The binder covers an exposed sheet face on a ubiquitin-like domain-containing protein from Hypocreales, along with an adjoining helix and an acidic stretch near the end of the target chain. The binder is a helical miniprotein of 63 residues. All structures and outcomes here come from computation, and no affinity has been measured.

Target sequence: MADVDDAHISVRFKHGIHTIYLFVDALAPFSNVTAELIELLTERYPRGLTTSIAPPKTTVISSDSQLAFGALNAPNDPSAGWKKLKVGNGESTPTKLGLKNNSLIAFTVVDDEDDEPEFEVEWPKEDEELYEQ

Starting binder sequence: PTEIEIQIEEIIEELSYLIYVKGFSVLRLFLILQENIKNFSIKERKMALRKFQEMVDEYRASR

Folding the sequences together gives this model.
């Protein structure tokens, strides 16, 4: 089968001032997505992500970091906040979690998967156009 | 460089023009990129998104 298939989707991952773009298999376990994201973050952002400019805050991601993910409570309305995605032990797929092509997903580092994450996203004006599915 | 790598570089240069000169949003560039690479292999599409990420980071650092 050719590498190009309909099961892959692009996802926009948000943390602080950053948007990270991944092309992921929507039918594979979400743990694959997490691994791919961590690999990119450790390679591209070895000094960490800028979580906030004022006050300055940096979040360092390492190969053993645990991540939590969130989706907007209301599509196209960031002011309504984020709801934690129930990724479980990574067995759920992006499709089962409701992700679609161009989905907007917040992420952050947590000490424990069961912790209640606080998603910190700052919206640069040049990428404020929200995508309607 | 391969034919596909050259095509990706040309696409990224066009997107760079659109954001620096025409003031397109990053989201709009992302959608344009996806249309331009929709027939690429999975590996090639991942490569394109990686280079897109680099261009966006450079743009933001220059502001």
């Amino acid at each position: 089968m050719a590498d190009v298939d309909d099961a892959h989707i692009s996802v926009r991952f948000k943390h602080g001032i950053h948007t990270i773009y991944l092309f992921v298999d929507a039918l594979a376990p979400f743990s694959n997505v997490t691994a791919e994201l961590i690999e990119l973050l450790t390679e591209r952002y070895p000094r960490g992500l800028t979580t906030s400019i004022a006050p300055p805050k940096t979040t360092v991601i390492s190969s053993d970091s645990q991540l939590a993910f969130g989706a907007l409570n209301a599509p196209n309305d960031p002011s309504a906040g984020w709801k934690k995605l129930k990724v479980g032990n990574g067995e759920s797929t992006p499709t089962k979690l409701g992700l679609k092509n161009n989905s907007l997903i917040a992420f952050t580092v947590v000490d424990d998967e069961d912790d209640e994450p606080e998603f910190e996203v700052e919206w640069p004006k040049e990428d404020e156009e929200l995508y309607e599915q | 460089p391969t034919e596909i790598e050259i095509q990706i570089e040309e696409i990224i240069e066009e997107l760079s023009y659109l954001i620096y000169v025409k003031g397109f949003s990053v989201l709009r560039l992302f959608l344009i990129l996806q249309e331009n690479i929709k027939n690429f292999s999975i590996k090639e599409r991942k490569m394109a998104l990686r280079k897109f990420q680099e261009m966006v980071d450079e743009y933001r650092a220059s502001r």

Each candidate is made from, and compared with, the current lead, which is initially the starting binder. Residues belong to the binder unless marked as the target's.

## Candidate 1

Leucine in place of Ile19, with aspartate in place of Glu54, is in a word better, as predicted. Position 19, in helix 1, has no stable contact with the target in either form. In helix 3, Glu54 rests against target Arg44, whereas the shorter Asp54 forms a salt bridge with it. That charge pairing plausibly explains the gain, although neither mutation is tested alone. Both are carried into the new lead.

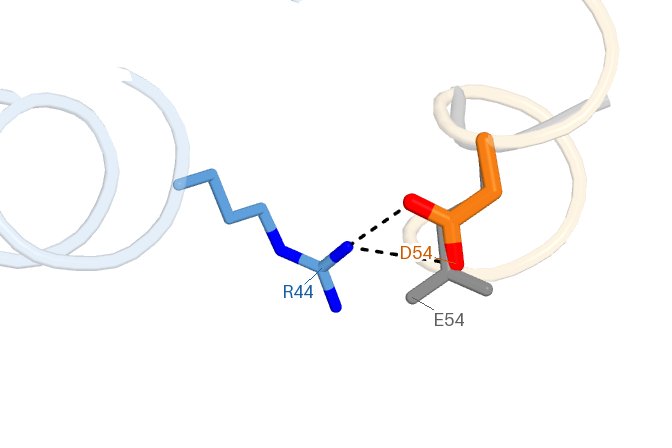
Aspartate in place of Glu54 beside target Arg44, with the old side chain in gray, the new one in orange and the target's residues in blue. These views use one predicted model apiece and draw its polar contacts as dashes; only those that persist from model to model count as bonds in the text.

## Candidate 2

For the variant with glutamate in place of Leu49 and glutamine in place of Phe52, predicted affinity declines sharply. In the lead, these helix 3 residues lie against target Phe23 and Tyr21, respectively. The variant cannot be placed reliably on the target. Polar groups probably make poor covers for these aromatic rings, but the share of each mutation is unknown.

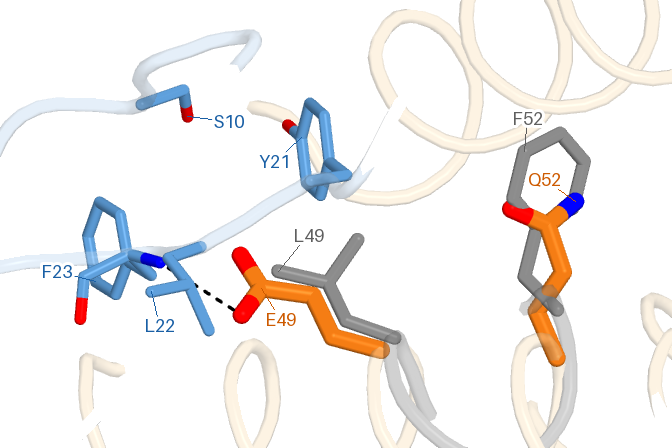
Glutamate in place of Leu49 and glutamine in place of Phe52, with target Ser10, Tyr21, Leu22 and Phe23.

## Candidate 3

With histidine in place of Ser25 and tryptophan in place of Asp54, predicted binding goes down. Ser25, in a loop, only grazes target Glu126, Glu129 and Glu132, while His25 settles against target Glu128. Trp54 contacts target Arg44 but cannot keep the salt bridge. Nearby, Arg50 moves away from that arginine and meets target Leu40, and Gln53 loses its packing with target Tyr21. The lost charge pair may contribute, though the two mutations are not separated.

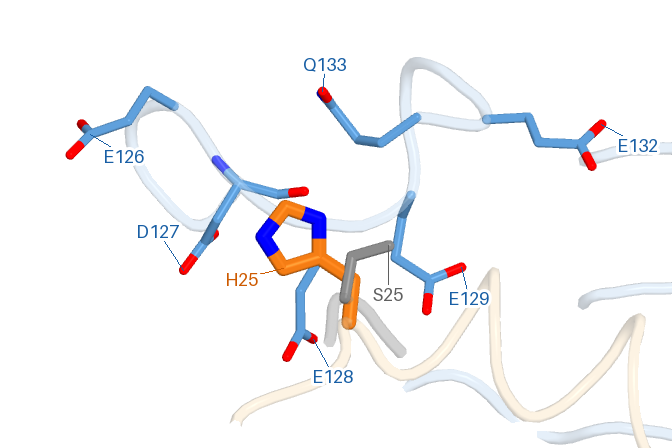
Histidine in place of Ser25, with the target stretch from Glu126 to Glu129, plus Glu132 and Gln133.

## Candidate 4

As a variant of the current lead, the design with arginine in place of Leu31 and asparagine in place of Leu49 is predicted to be a much weaker binder. Leu31, in helix 2, only brushes target Asn102, whereas Leu49 sits against target Phe23. No dependable binding arrangement emerges. A polar residue at position 49 is again a suspect, but the added charge at position 31 could also matter.

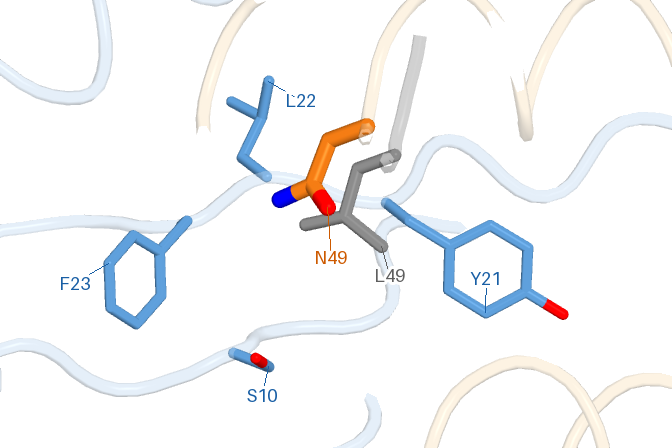
Asparagine in place of Leu49, with target Ser10, Tyr21, Leu22 and Phe23.

## Candidate 5

The predicted verdict on alanine in place of Gln34 is much worse. From helix 2, the glutamine hydrogen bonds to target Ser10 and Asn102. Alanine has neither the reach nor the polar groups to do so, and the modelled complex becomes uncertain. Because the mutation is made alone, it suggests that these bonds help hold the helix on the sheet.

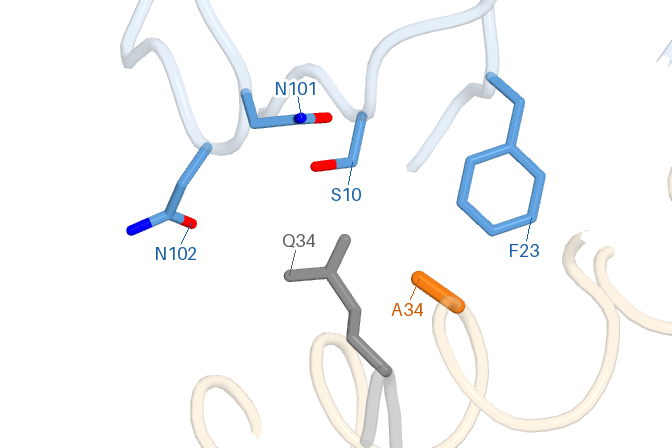
Alanine in place of Gln34, with target Ser10, Phe23, Asn101 and Asn102.

## Candidate 6

For the variant with proline in place of Ile42 and aspartate in place of Gln53, computed affinity falls steeply. Ile42, at the start of helix 3, lies against target Asp6, His8 and Phe23. Gln53 hydrogen bonds to the backbone of target Thr19 and Tyr21 and nestles against target Ile20 and Tyr21. The variant has no trustworthy placement. Proline offers less nonpolar reach, and aspartate is shorter than glutamine and lacks its hydrogen bond donor, so either could be responsible.

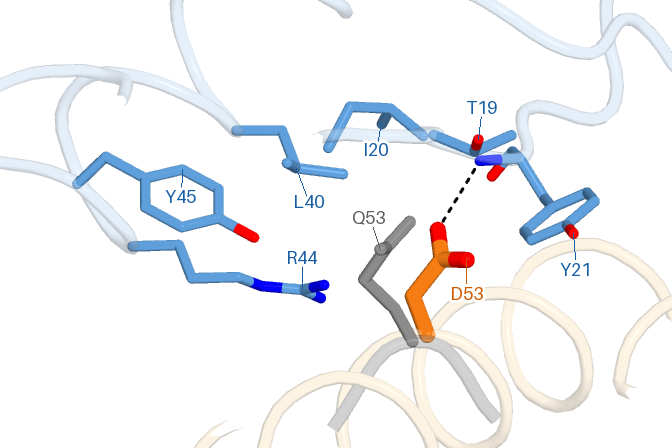
Aspartate in place of Gln53, with target Thr19, Ile20, Tyr21, Leu40, Arg44 and Tyr45.

## Candidate 7

With tyrosine in place of Arg28, predicted binding stays about the same. Neither side chain at this helix 2 position engages the target consistently, which probably explains the tolerance. A salt bridge between Arg45 and target Asp6 disappears at no evident cost. The mutation is not carried forward.

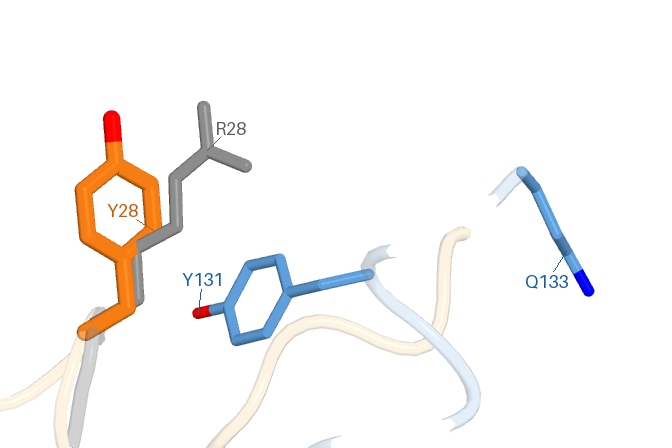
Tyrosine in place of Arg28, with target Tyr131 and Gln133.

## Candidate 8

Serine in place of Asp57 is expected to make the current lead a far weaker binder. Asp57, late in helix 3, lies against target Tyr45 and hydrogen bonds to it. With serine, the binder's position on the target is no longer well defined. Serine can form hydrogen bonds too, but it may be too short, or too weak an acceptor, to replace the carboxylate.

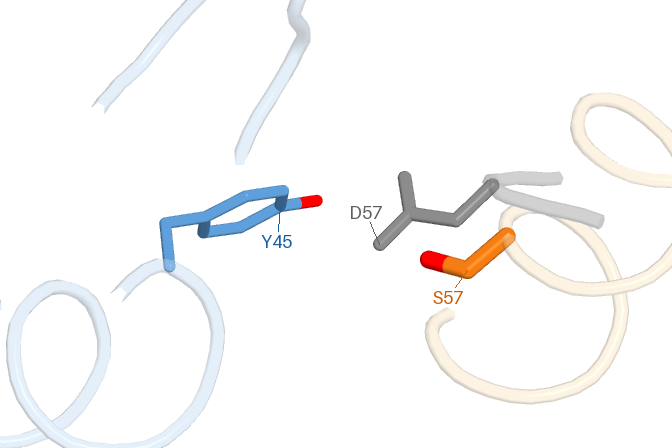
Serine in place of Asp57, with target Tyr45.

## Candidate 9

Tyrosine in place of Arg45, with proline in place of Leu49, is in short predicted to be far worse. Both original residues contact target Phe23, and Arg45 also pairs with target Asp6. No credible complex is obtained. That salt bridge appears dispensable in candidate 7, so a proline disrupting helix 3 is a likelier cause, though the tyrosine cannot be cleared.

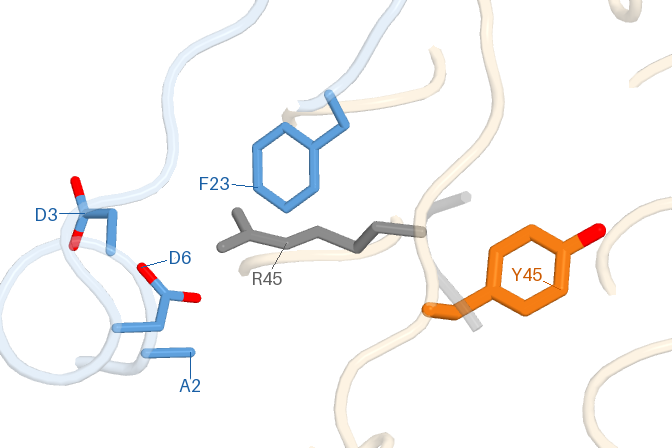
Tyrosine in place of Arg45, with the variant laid onto the earlier design's pose and target Ala2, Asp3, Asp6 and Phe23 drawn.

## Candidate 10

For the variant with glutamate in place of both Arg50 and Asp54, modelled affinity declines greatly. Arg50, in helix 3, lies against target Arg44 despite their like charges, and Glu50 hardly reaches it. Glu54 both contacts that arginine and keeps a salt bridge to it, while Arg45 loses its pairing with target Asp6. The contacts do not explain so large a drop. Removing an apparent charge repulsion is no guarantee of a gain.

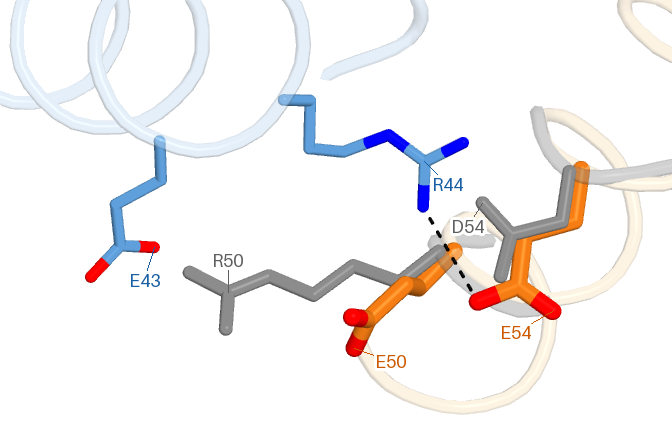
Glutamate in place of Arg50 and of Asp54, with target Glu43 and Arg44.

## Candidate 11

With leucine in place of Asp57, predicted binding goes down markedly. Leucine still lies against target Tyr45 but cannot hydrogen bond to it. Gln53 also loses its bonds to the backbone of target Thr19 and Tyr21, although Leu49 gains contact with target Tyr21. Filling the space seems insufficient, and the aspartate may help align the neighboring polar contacts.

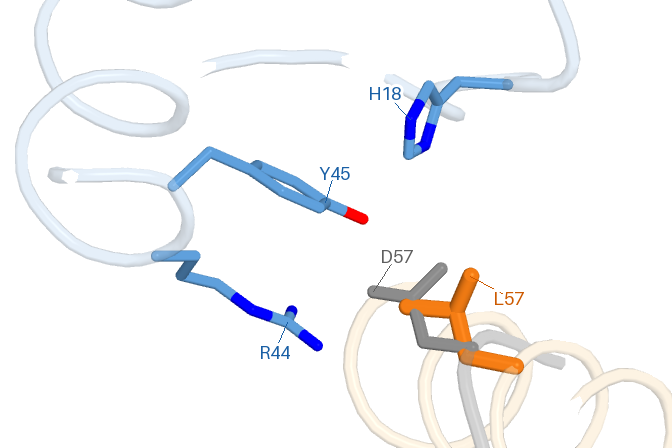
Leucine in place of Asp57, with target His18, Arg44 and Tyr45.

## Candidate 12

Relative to the current lead, glycine in place of Asp57 gives a much weaker predicted binder. Glycine leaves no side chain to meet target Tyr45 and may loosen the helix, and the docking becomes unreliable. Serine, leucine and glycine all fare badly here, which points to a need for the carboxylate they all lack.

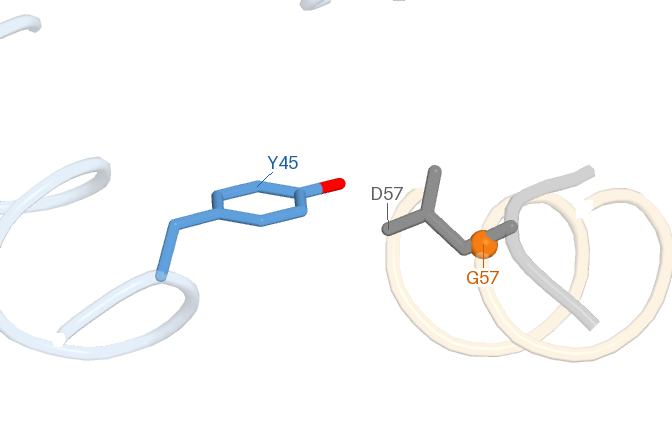
Glycine in place of Asp57, with target Tyr45.

## Candidate 13

Put briefly, the prediction for valine in place of Gln53 is much worse. Valine touches target Arg44 but cannot reproduce the hydrogen bonds to the backbone of target Thr19 and Tyr21. The binder shifts: Phe30 leaves target Arg12 and Asn102 for target Phe23, which Ile37 now also contacts and Ile42 no longer does. Leu49 reaches target Tyr21. The glutamine amide therefore appears to set the binder's alignment along the target strand.

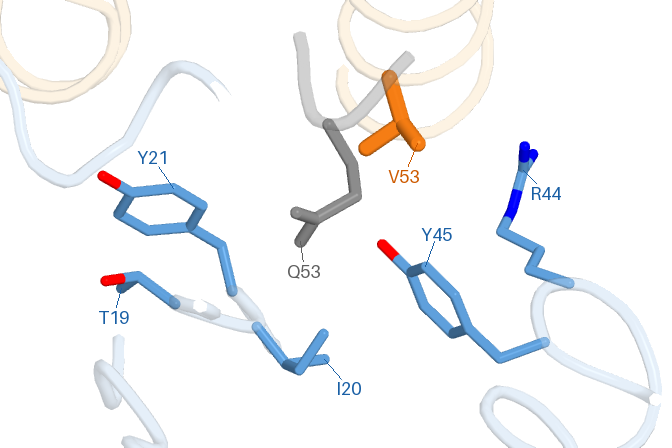
Valine in place of Gln53, with target Thr19, Ile20, Tyr21, Arg44 and Tyr45.

## Candidate 14

For the variant with isoleucine in place of Val26 and threonine in place of Ser41, predicted affinity improves. Position 26, at the start of helix 2, only skims target Tyr21, Glu126 and Asp127 with either side chain. Position 41, in the loop before helix 3, has no lasting contact with the target in either form. The contacts leave the gain unexplained, and both mutations join the current lead.

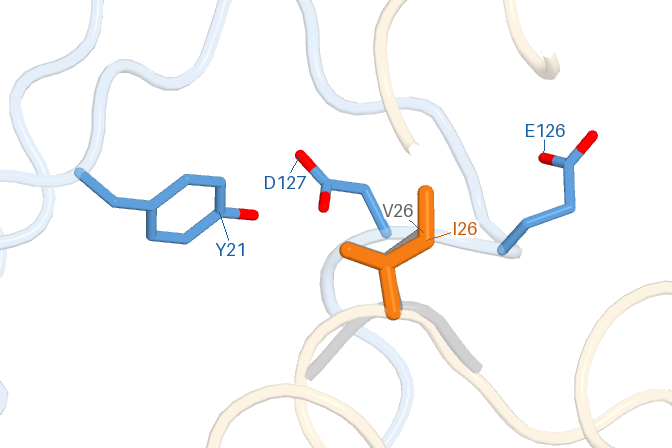
Isoleucine in place of Val26, with target Tyr21, Glu126 and Asp127.

## Candidate 15

With leucine in place of Ile42 and tyrosine in place of Gln53, computed binding goes down. Leu42 keeps target His8 and Phe23 and adds target Val24 and Asp25. Tyr53 retains a hydrogen bond to the backbone of target Tyr21 but loses the one to target Thr19, and it lies against target Leu40 and Arg44 rather than Ile20 and Tyr21. The binder shifts, with Leu27 and Phe30 both leaving target Arg12. The resemblance to candidate 13 suggests that losing the glutamine matters, although the leucine may contribute.

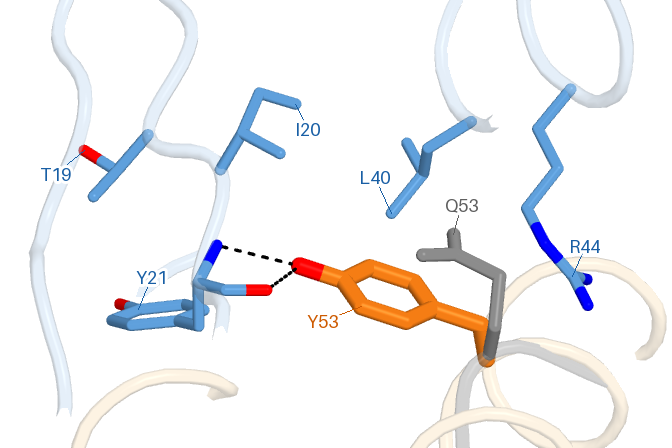
Tyrosine in place of Gln53, with the old binder laid onto the new pose and target Thr19, Ile20, Tyr21, Leu40 and Arg44 drawn.

## Candidate 16

As a variant of the current lead, the design with glutamine in place of Leu31 and valine in place of Ile42 is expected to bind more weakly. Position 31 stays peripheral, brushing target Glu132 instead of Asn102. The shorter Val42 keeps target His8 but no longer reaches target Phe23. Phe30 loses target Asn102 and Gln53 loses packing with target Tyr21, while Arg60 gains a salt bridge to target Glu129. Reduced cover of the aromatic rings is a plausible cause, but neither mutation is isolated.

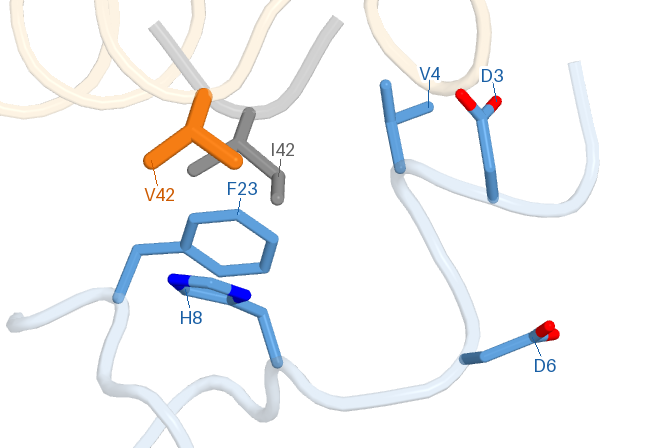
Valine in place of Ile42, with target Asp3, Val4, Asp6, His8 and Phe23.

## Candidate 17

In a word, the prediction for phenylalanine in place of Leu49 is better. Leucine contacts only target Phe23, whereas the larger ring spans target Ser10, Tyr21, Leu22 and Phe23. Gln53 gains a hydrogen bond to target Tyr45, and Phe30 loses contact with target Asn102. The ring probably covers this largely nonpolar patch more completely, consistent with the poor results for variants carrying glutamate, asparagine or proline here. The mutation is carried forward.

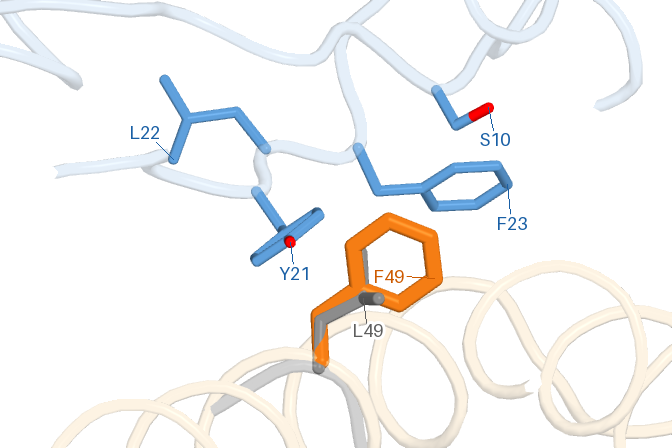
Phenylalanine in place of Leu49, with target Ser10, Tyr21, Leu22 and Phe23.

## The resulting design and its interface

Candidate 17 is the best design overall, with a confidently modelled interface and predicted binding far better than that of the starting binder. It carries Leu19, Ile26, Thr41, Phe49 and Asp54.

Final binder sequence: PTEIEIQIEEIIEELSYLLYVKGFSILRLFLILQENIKNFTIKERKMAFRKFQDMVDEYRASR

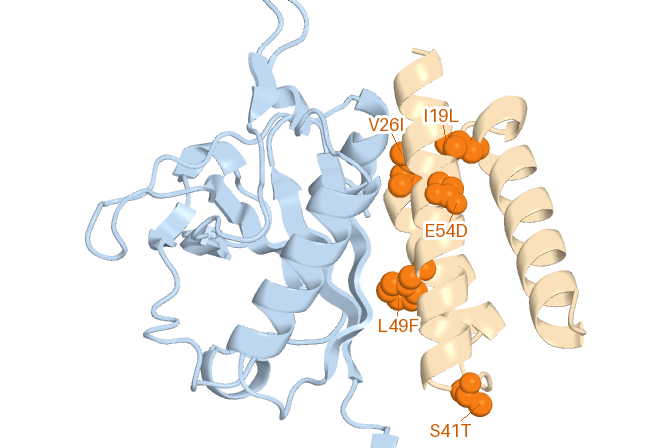
The whole final complex, with the target in pale blue, the binder in pale orange and the side chains that differ from the start as orange spheres.

The predictions favor broad nonpolar cover of target Tyr21 and Phe23, supplied by Phe30, Ile42, Phe49 and Phe52. The clearest evidence is at position 49, where an aromatic ring outperforms leucine. Around this patch, they favor polar side chains of particular length and chemistry: Gln34 for target Ser10 and Asn102, Gln53 for the backbone of target Thr19 and Tyr21, and Asp57 for target Tyr45. Single mutations at each of these positions cause large predicted losses.

At the rim, the modelled interface pairs Asp54 with target Arg44, Lys46 with target Glu36, and Arg60 with target Glu126 and Asp127, though none of these pairs is tested alone. Position 28 tolerates tyrosine. The predictions argue against shortened or nonpolar side chains at the hydrogen bonding positions and, less firmly because those mutations come in pairs, against polar residues over the target's aromatic patch, proline within helix 3 and charge reversal at Arg50.